The target was a bacterial hemerythrin-like domain-containing protein: MKATSLLERQHRKVESLFKQLEGGRSEPAPILAELANELAAHMAIEQERFYPAVRQIDEDLILEGYEEHAIAELALKRLISTSPEDASFKARVTTLKELIQHHVEEEEEELFPKVEEAMDEDRLQELGEQMRAEFEQRLSEGYEELLPAGYKKTSADRASHAKRADAASPG

The starting design was an 84-residue minibinder: MSDDSEQELARFLADFFRILRRNRGRLSSEDVIRLLKRLRAVLEDDSEEAVRDLRGNFKGLDPEDREILSQQLERIFRRRRRRR

The site was almost entirely helical, with nonpolar side chains such as the target's I71, L74 and L99, many glutamates, and the basic R78 and R92. The binder's first helix ran along the target from A91 toward E110, and its second from D60 to L74.

All structures and changes in binding described here were computed, and none was observed in an experiment. Each mutant was built from and compared with the reference, the best design up to that point.

## Mutant 1: positions 14 and 39

With A to T at position 14 and L to Y at position 39, the mutant roughly matched the reference in silico. In the first helix, A14 had only grazed the target's T94 and T95, whereas threonine hydrogen-bonded to T95 and rested against E98. In the second, Y39 met the target's I71 as leucine had. The binder's R40 lost its salt bridge to E67, perhaps offsetting any gain. Neither edit was kept.

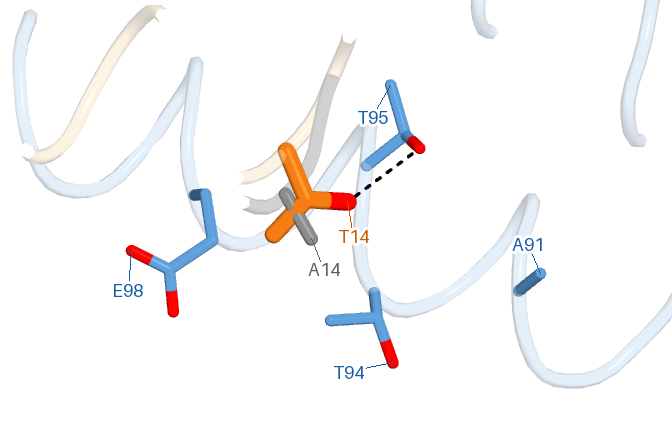
A to T at position 14 near the target's A91, T94, T95 and E98, with the old side chain gray, the new one orange and target residues blue. These views use one predicted model apiece and draw its polar contacts as dashes; the text counts only contacts that most of the models share.

## Mutant 2: positions 10 and 45

A to K at position 10 and D to G at position 45 made little difference in silico, and the reference stayed. A10 had sat against the target's A91 with a backbone hydrogen bond to T95, while the longer lysine lay against T94 instead. Position 45, in a loop, had no lasting contact with the target in either form.

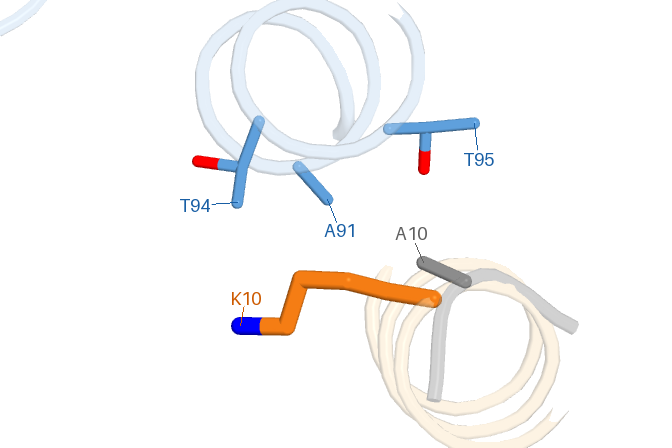
A to K at position 10 with the target's A91, T94 and T95, the old binder overlaid on the new pose.

## Mutant 3: positions 29 and 33

The mutant carrying S to Y at position 29 and I to K at position 33 underperformed in silico and was dropped. In the second helix, Y29 kept serine's contact with the target's D60. I33 had nestled against L63 and E64, but lysine found no steady partner despite the acids nearby. Losing that packing may have hurt, though the tyrosine could also have contributed.

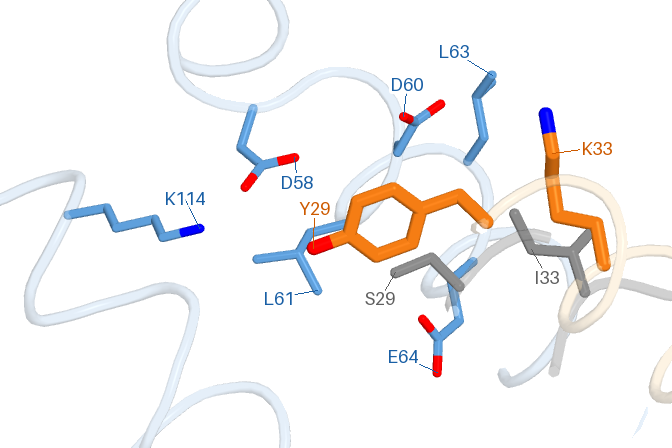
S to Y at position 29 and I to K at position 33, with the target's D60, L61, L63 and E64.

## Mutant 4: positions 6 and 40

E to K at position 6 and R to K at position 40 left the design about level with the reference in silico. Reversing the charge at position 6 traded salt bridges with the target's R78 and R92 for one with D86. K40 touched I71, giving up arginine's salt bridge to E67 and its contact with A70. New contacts along the first helix may have compensated, but the edits were not retained.

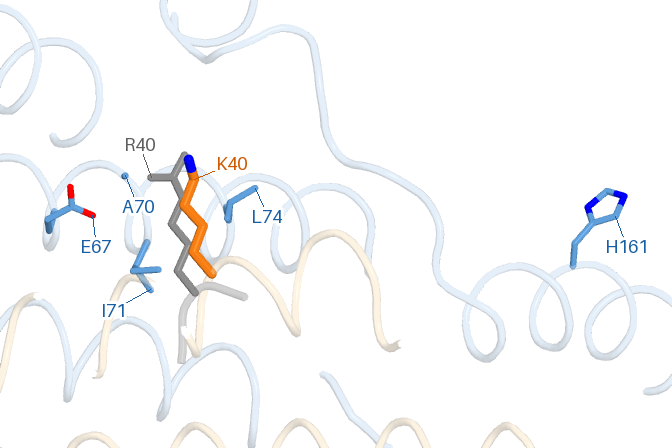
R to K at position 40 beside the target's E67, A70, I71 and L74.

## Mutant 5: position 43

L to I at position 43 outperformed the reference in silico. Leucine had leaned on the target's L74, while isoleucine only brushed L74 and R78, so the local contacts did not explain the gain. Elsewhere, the binder's A14 gained a backbone hydrogen bond to T95, F17 reached T95 and R21 met Q101. The branched side chain may have subtly reseated the helices, although those same contacts had appeared in mutant 4 without a net benefit. This became the reference.

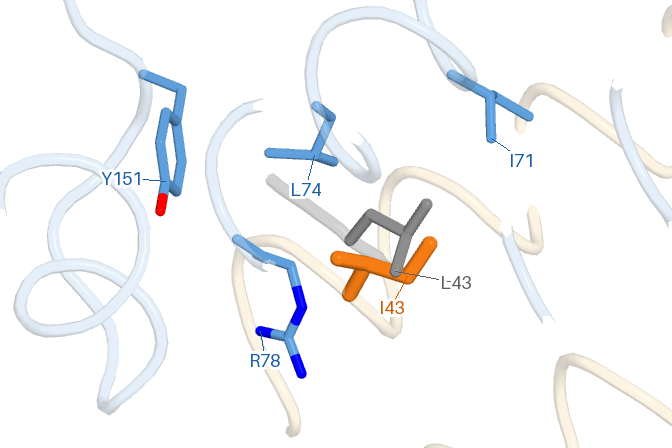
L to I at position 43 with the target's I71, L74, R78 and Y151.

## Mutant 6: positions 17 and 29

Combining F to T at position 17 with S to V at position 29 gave a mutant that underperformed in silico. The F17 ring had spanned the target's I71, T95, E98 and L99, whereas the small threonine touched H102, and the binder shifted on the target. Valine stayed against D60 but, lacking a hydroxyl, lost the hydrogen bond that S29 made to E64 in this reference. Either loss could have mattered, and both edits were discarded.

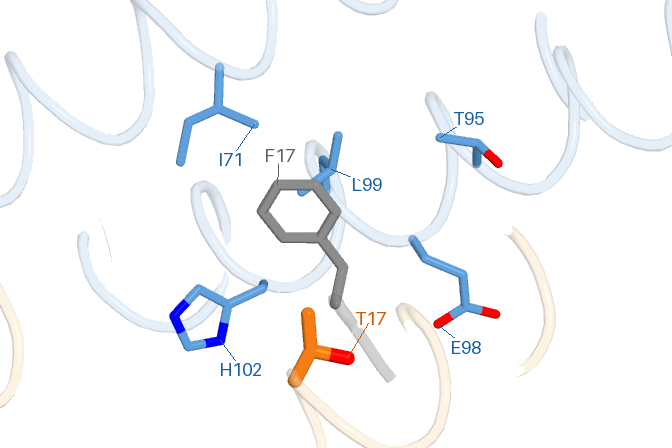
F to T at position 17 among the target's I71, T95, E98, L99 and H102.

## Mutant 7: positions 29 and 40

S to R at position 29 and R to L at position 40 together underperformed in silico, leaving the reference unchanged. R29 reached beyond serine's partners to form salt bridges with the target's E64, E106 and E110, but also came near the like-charged K114. L40 lay against I71 and L74 and could not replace arginine's salt bridge to E67. Repulsion, the lost bridge or both may have outweighed the new pairings.

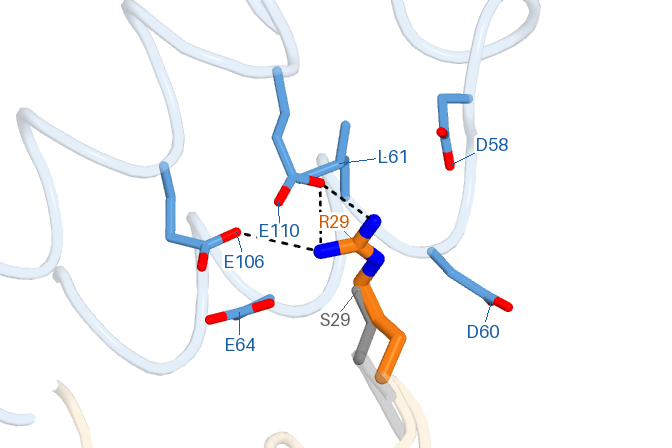
S to R at position 29 with the target's D60, L61, E64, E106 and E110.

## Mutant 8: positions 6 and 24

With E to K at position 6 and R to H at position 24, the mutant underperformed by a wide margin in silico and was set aside. K6 again swapped the target's R78 and R92 for D86. R24 had rested on H102 and bridged to E109 and E110, but the shorter, mostly neutral histidine kept just a hydrogen bond to E110. Since K6 had been tolerated in mutant 4, on an earlier reference, suspicion fell more on position 24.

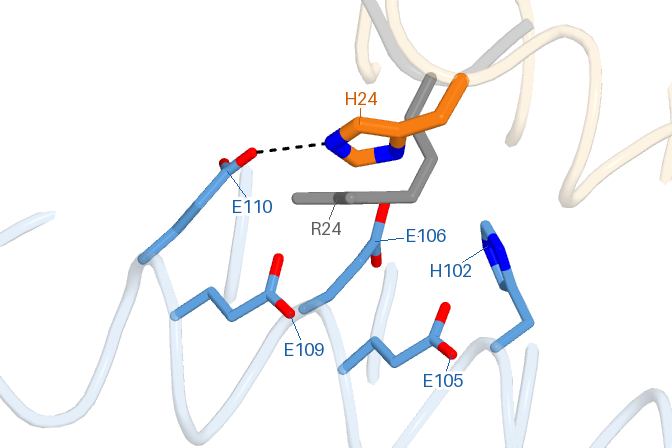
R to H at position 24 near the target's H102, E106, E109 and E110.

## Mutant 9: position 37

K to R at position 37 performed on a par with the reference in silico and was not adopted. Arginine preserved lysine's contact with the target's E67 and added a salt bridge, while the binder's F17 lost touch with T95. The binder's R40 already paired with E67 in the reference, so a further positive partner may have had little to offer.

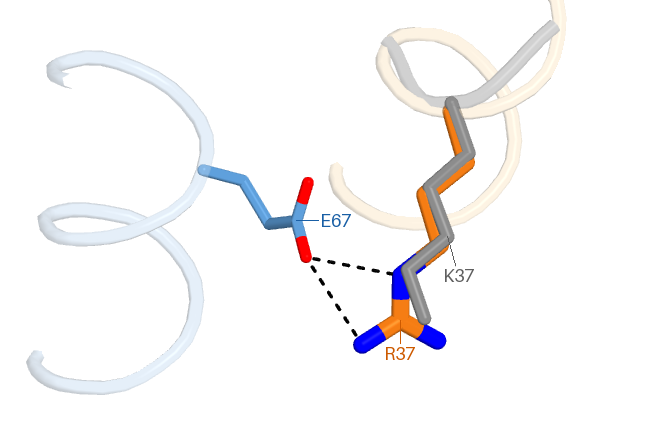
K to R at position 37 beside the target's E67.

## Mutant 10: positions 10 and 17

A to L at position 10, paired with F to G at position 17, underperformed in silico and was dropped. Leucine retained alanine's contacts and extended to the target's S88 and R92. Glycine barely approached E98, L99 and H102, giving up the ring's broad packing. Because glycine also tends to destabilize helices, it was a plausible culprit, though the leucine could not be cleared.

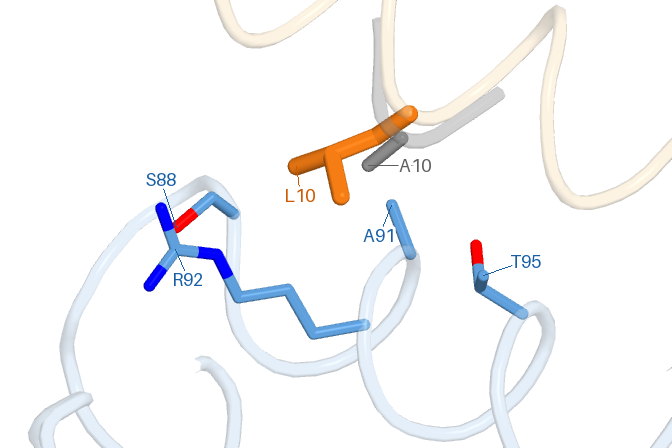
A to L at position 10 with the target's S88, A91, R92 and T95.

## Mutant 11: positions 10 and 39

The mutant with A to L at position 10 and L to E at position 39 heavily underperformed in silico. L10 kept the target's A91 and T95 as partners and added R92. L39 had only skimmed I71, and glutamate made no stable contact at all. A negative charge may have been unwelcome between the binder's core and an acid-rich surface, but the bulkier L10 could have shared the blame. The reference stood.

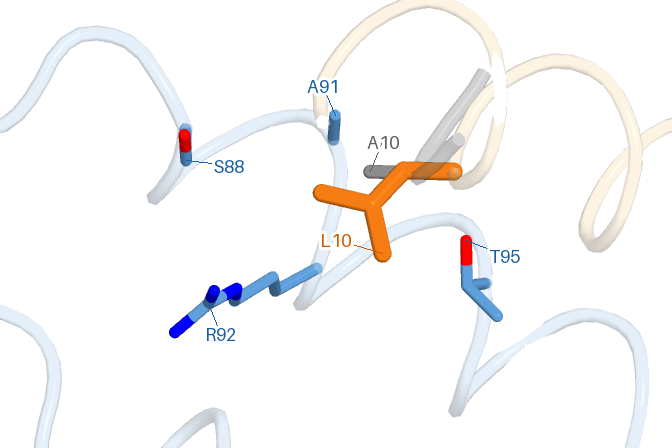
The leucine replacing alanine at position 10, near the target's S88, A91, R92 and T95.

## Mutant 12: positions 37 and 39

K to R at position 37 with L to F at position 39 greatly underperformed in silico, and neither was kept. R37 again bridged to the target's E67, and F39 met I71 more fully than leucine had, but the first helix lost contacts with A87 and T95. As R37 alone had been neutral, the phenylalanine or the combination was implicated. Bulk alone was a poor explanation, since tyrosine had been tolerated here in mutant 1, among different companions.

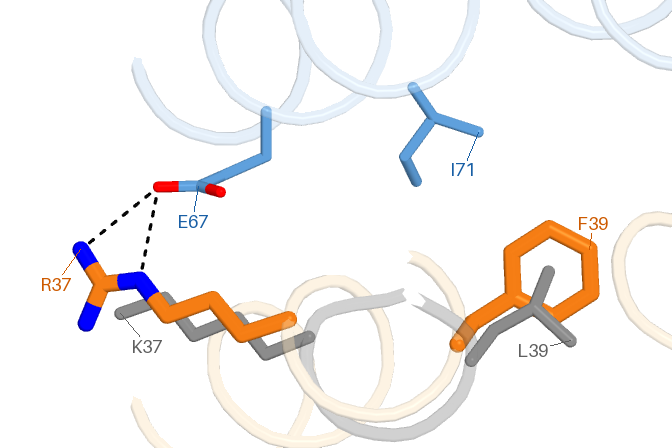
K to R at position 37 and L to F at position 39, with the target's E67 and I71.

## Mutant 13: positions 17 and 24

F to T at position 17 and R to H at position 24 produced a mutant that underperformed severely in silico and was discarded. The binder shifted, and of the ring's former partners T17 kept only the target's E98. H24 merely grazed E106 and E110, with arginine's salt bridges gone. Both mutants containing H24 had now fallen far behind, suggesting that these glutamates favored a long, positive side chain.

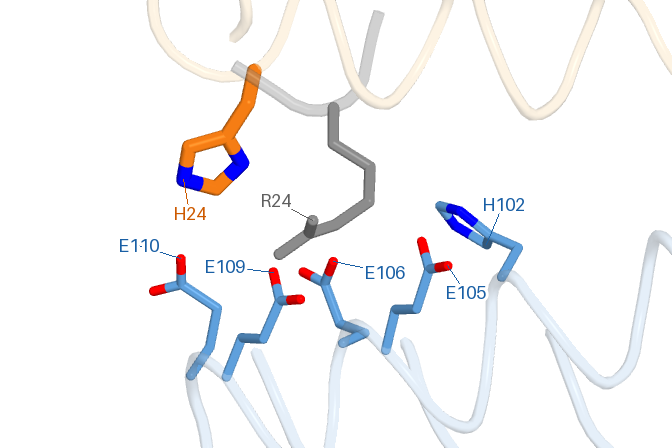
R to H at position 24 with the target's H102, E105, E106, E109 and E110.

## Mutant 14: positions 17 and 32

With F to T at position 17 and V to R at position 32, the mutant outperformed the reference in silico. As in mutant 6, threonine left the ring's patch for the target's H102, and the binder shifted, bringing its D3 against A87 and its E6 against S88 and R92. V32 had simply touched the target's E64, whereas arginine kept that contact and formed salt bridges with E64 and E106. Given the similar rearrangement in mutant 6, R32 and the preserved S29 were the likely difference. Both edits went into the new reference.

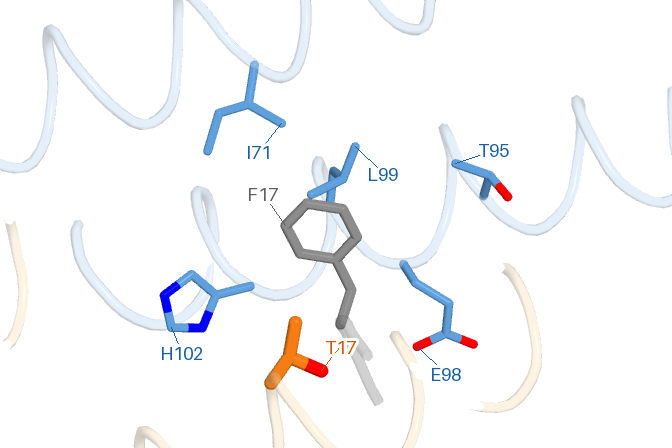
Threonine in place of phenylalanine at position 17, with the target's I71, T95, E98, L99 and H102.

## Mutant 15: positions 6 and 29

E to D at position 6 and S to H at position 29 underperformed sharply in silico, so the reference stayed. The shorter D6 still bridged to the target's R78 and R92 but lost S88. H29 reproduced serine's contacts with D60 and E64. Such small local changes hardly explained the drop. The binder's R21 and R24 lost contacts with E110, and its I33 left L63, which hinted at a wider disturbance.

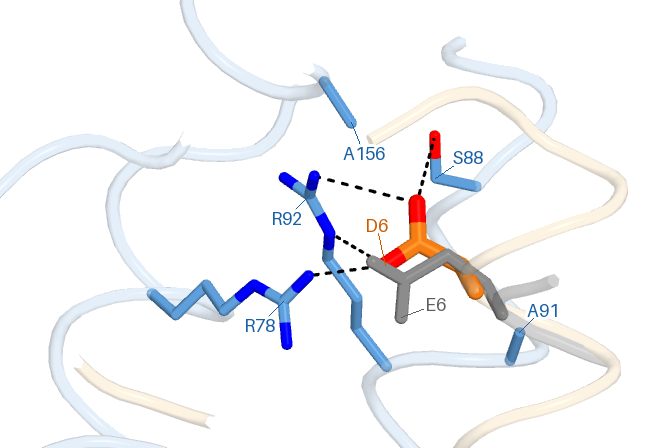
E to D at position 6 near the target's R78, S88, A91 and R92.

## Mutant 16: positions 3 and 13

D to A at position 3 and L to V at position 13 outperformed the reference in silico, and both were kept. A3 stayed against the target's A87 without aspartate's hydrogen bond to the S88 backbone. V13 held on to L99 but no longer reached T95, and the binder's R21 gained contact with H102. Removing a charge from an acidic target's vicinity, or letting the first helix settle with less bulk, may have helped, but the two edits were not separated.

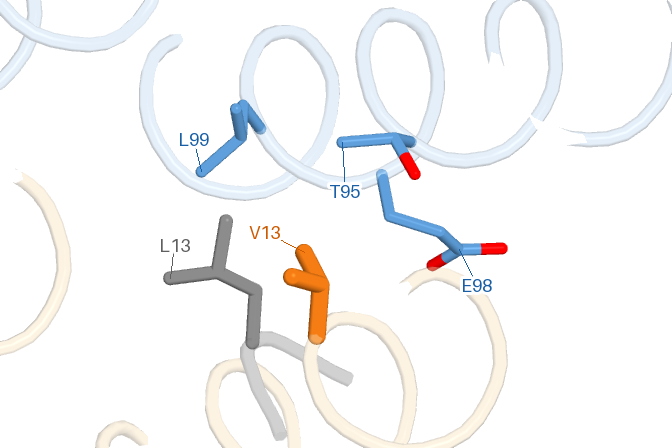
L to V at position 13 with the target's T95, E98 and L99.

## The resulting design

Mutant 16 was the best overall and far outperformed the starting design in silico, with a confidently predicted interface. It carried A3, V13, T17, R32 and I43.

Its sequence was: MSADSEQELARFVADFTRILRRNRGRLSSEDRIRLLKRLRAVIEDDSEEAVRDLRGNFKGLDPEDREILSQQLERIFRRRRRRR

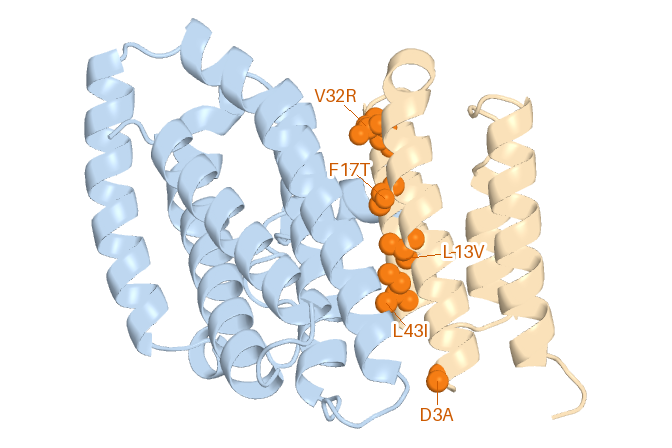
The final complex, with the target pale blue, the binder pale orange and side chains that differ from the start as orange spheres.

## What the predictions favored

The predictions favored long, positive side chains facing the target's glutamates. The binder's R21, R24 and R32 engaged the cluster of E64, E105, E106, E109 and E110, while R40 paired with E67. At the other end, the binder's E6 complemented R78 and R92.

Aliphatic side chains supplied much of the packing, with the binder's V13 against L99, I33 against L63, L36 against I71, and I43 against L74. Small residues suited positions 3 and 10, beside the target's A87 and A91, and serine suited position 29, where it hydrogen-bonded to E64. Threonine at position 17 came out ahead only in the company of R32.

The changes to avoid, all judged from paired edits, were histidine at position 24, lysine at 33, glycine at 17, leucine at 10, glutamate or phenylalanine at 39, and larger residues at 29. Extra salt bridges did not guarantee stronger predicted binding, as arginine at positions 29 and 37 showed, so the placement of a charge appeared to matter as well as its sign.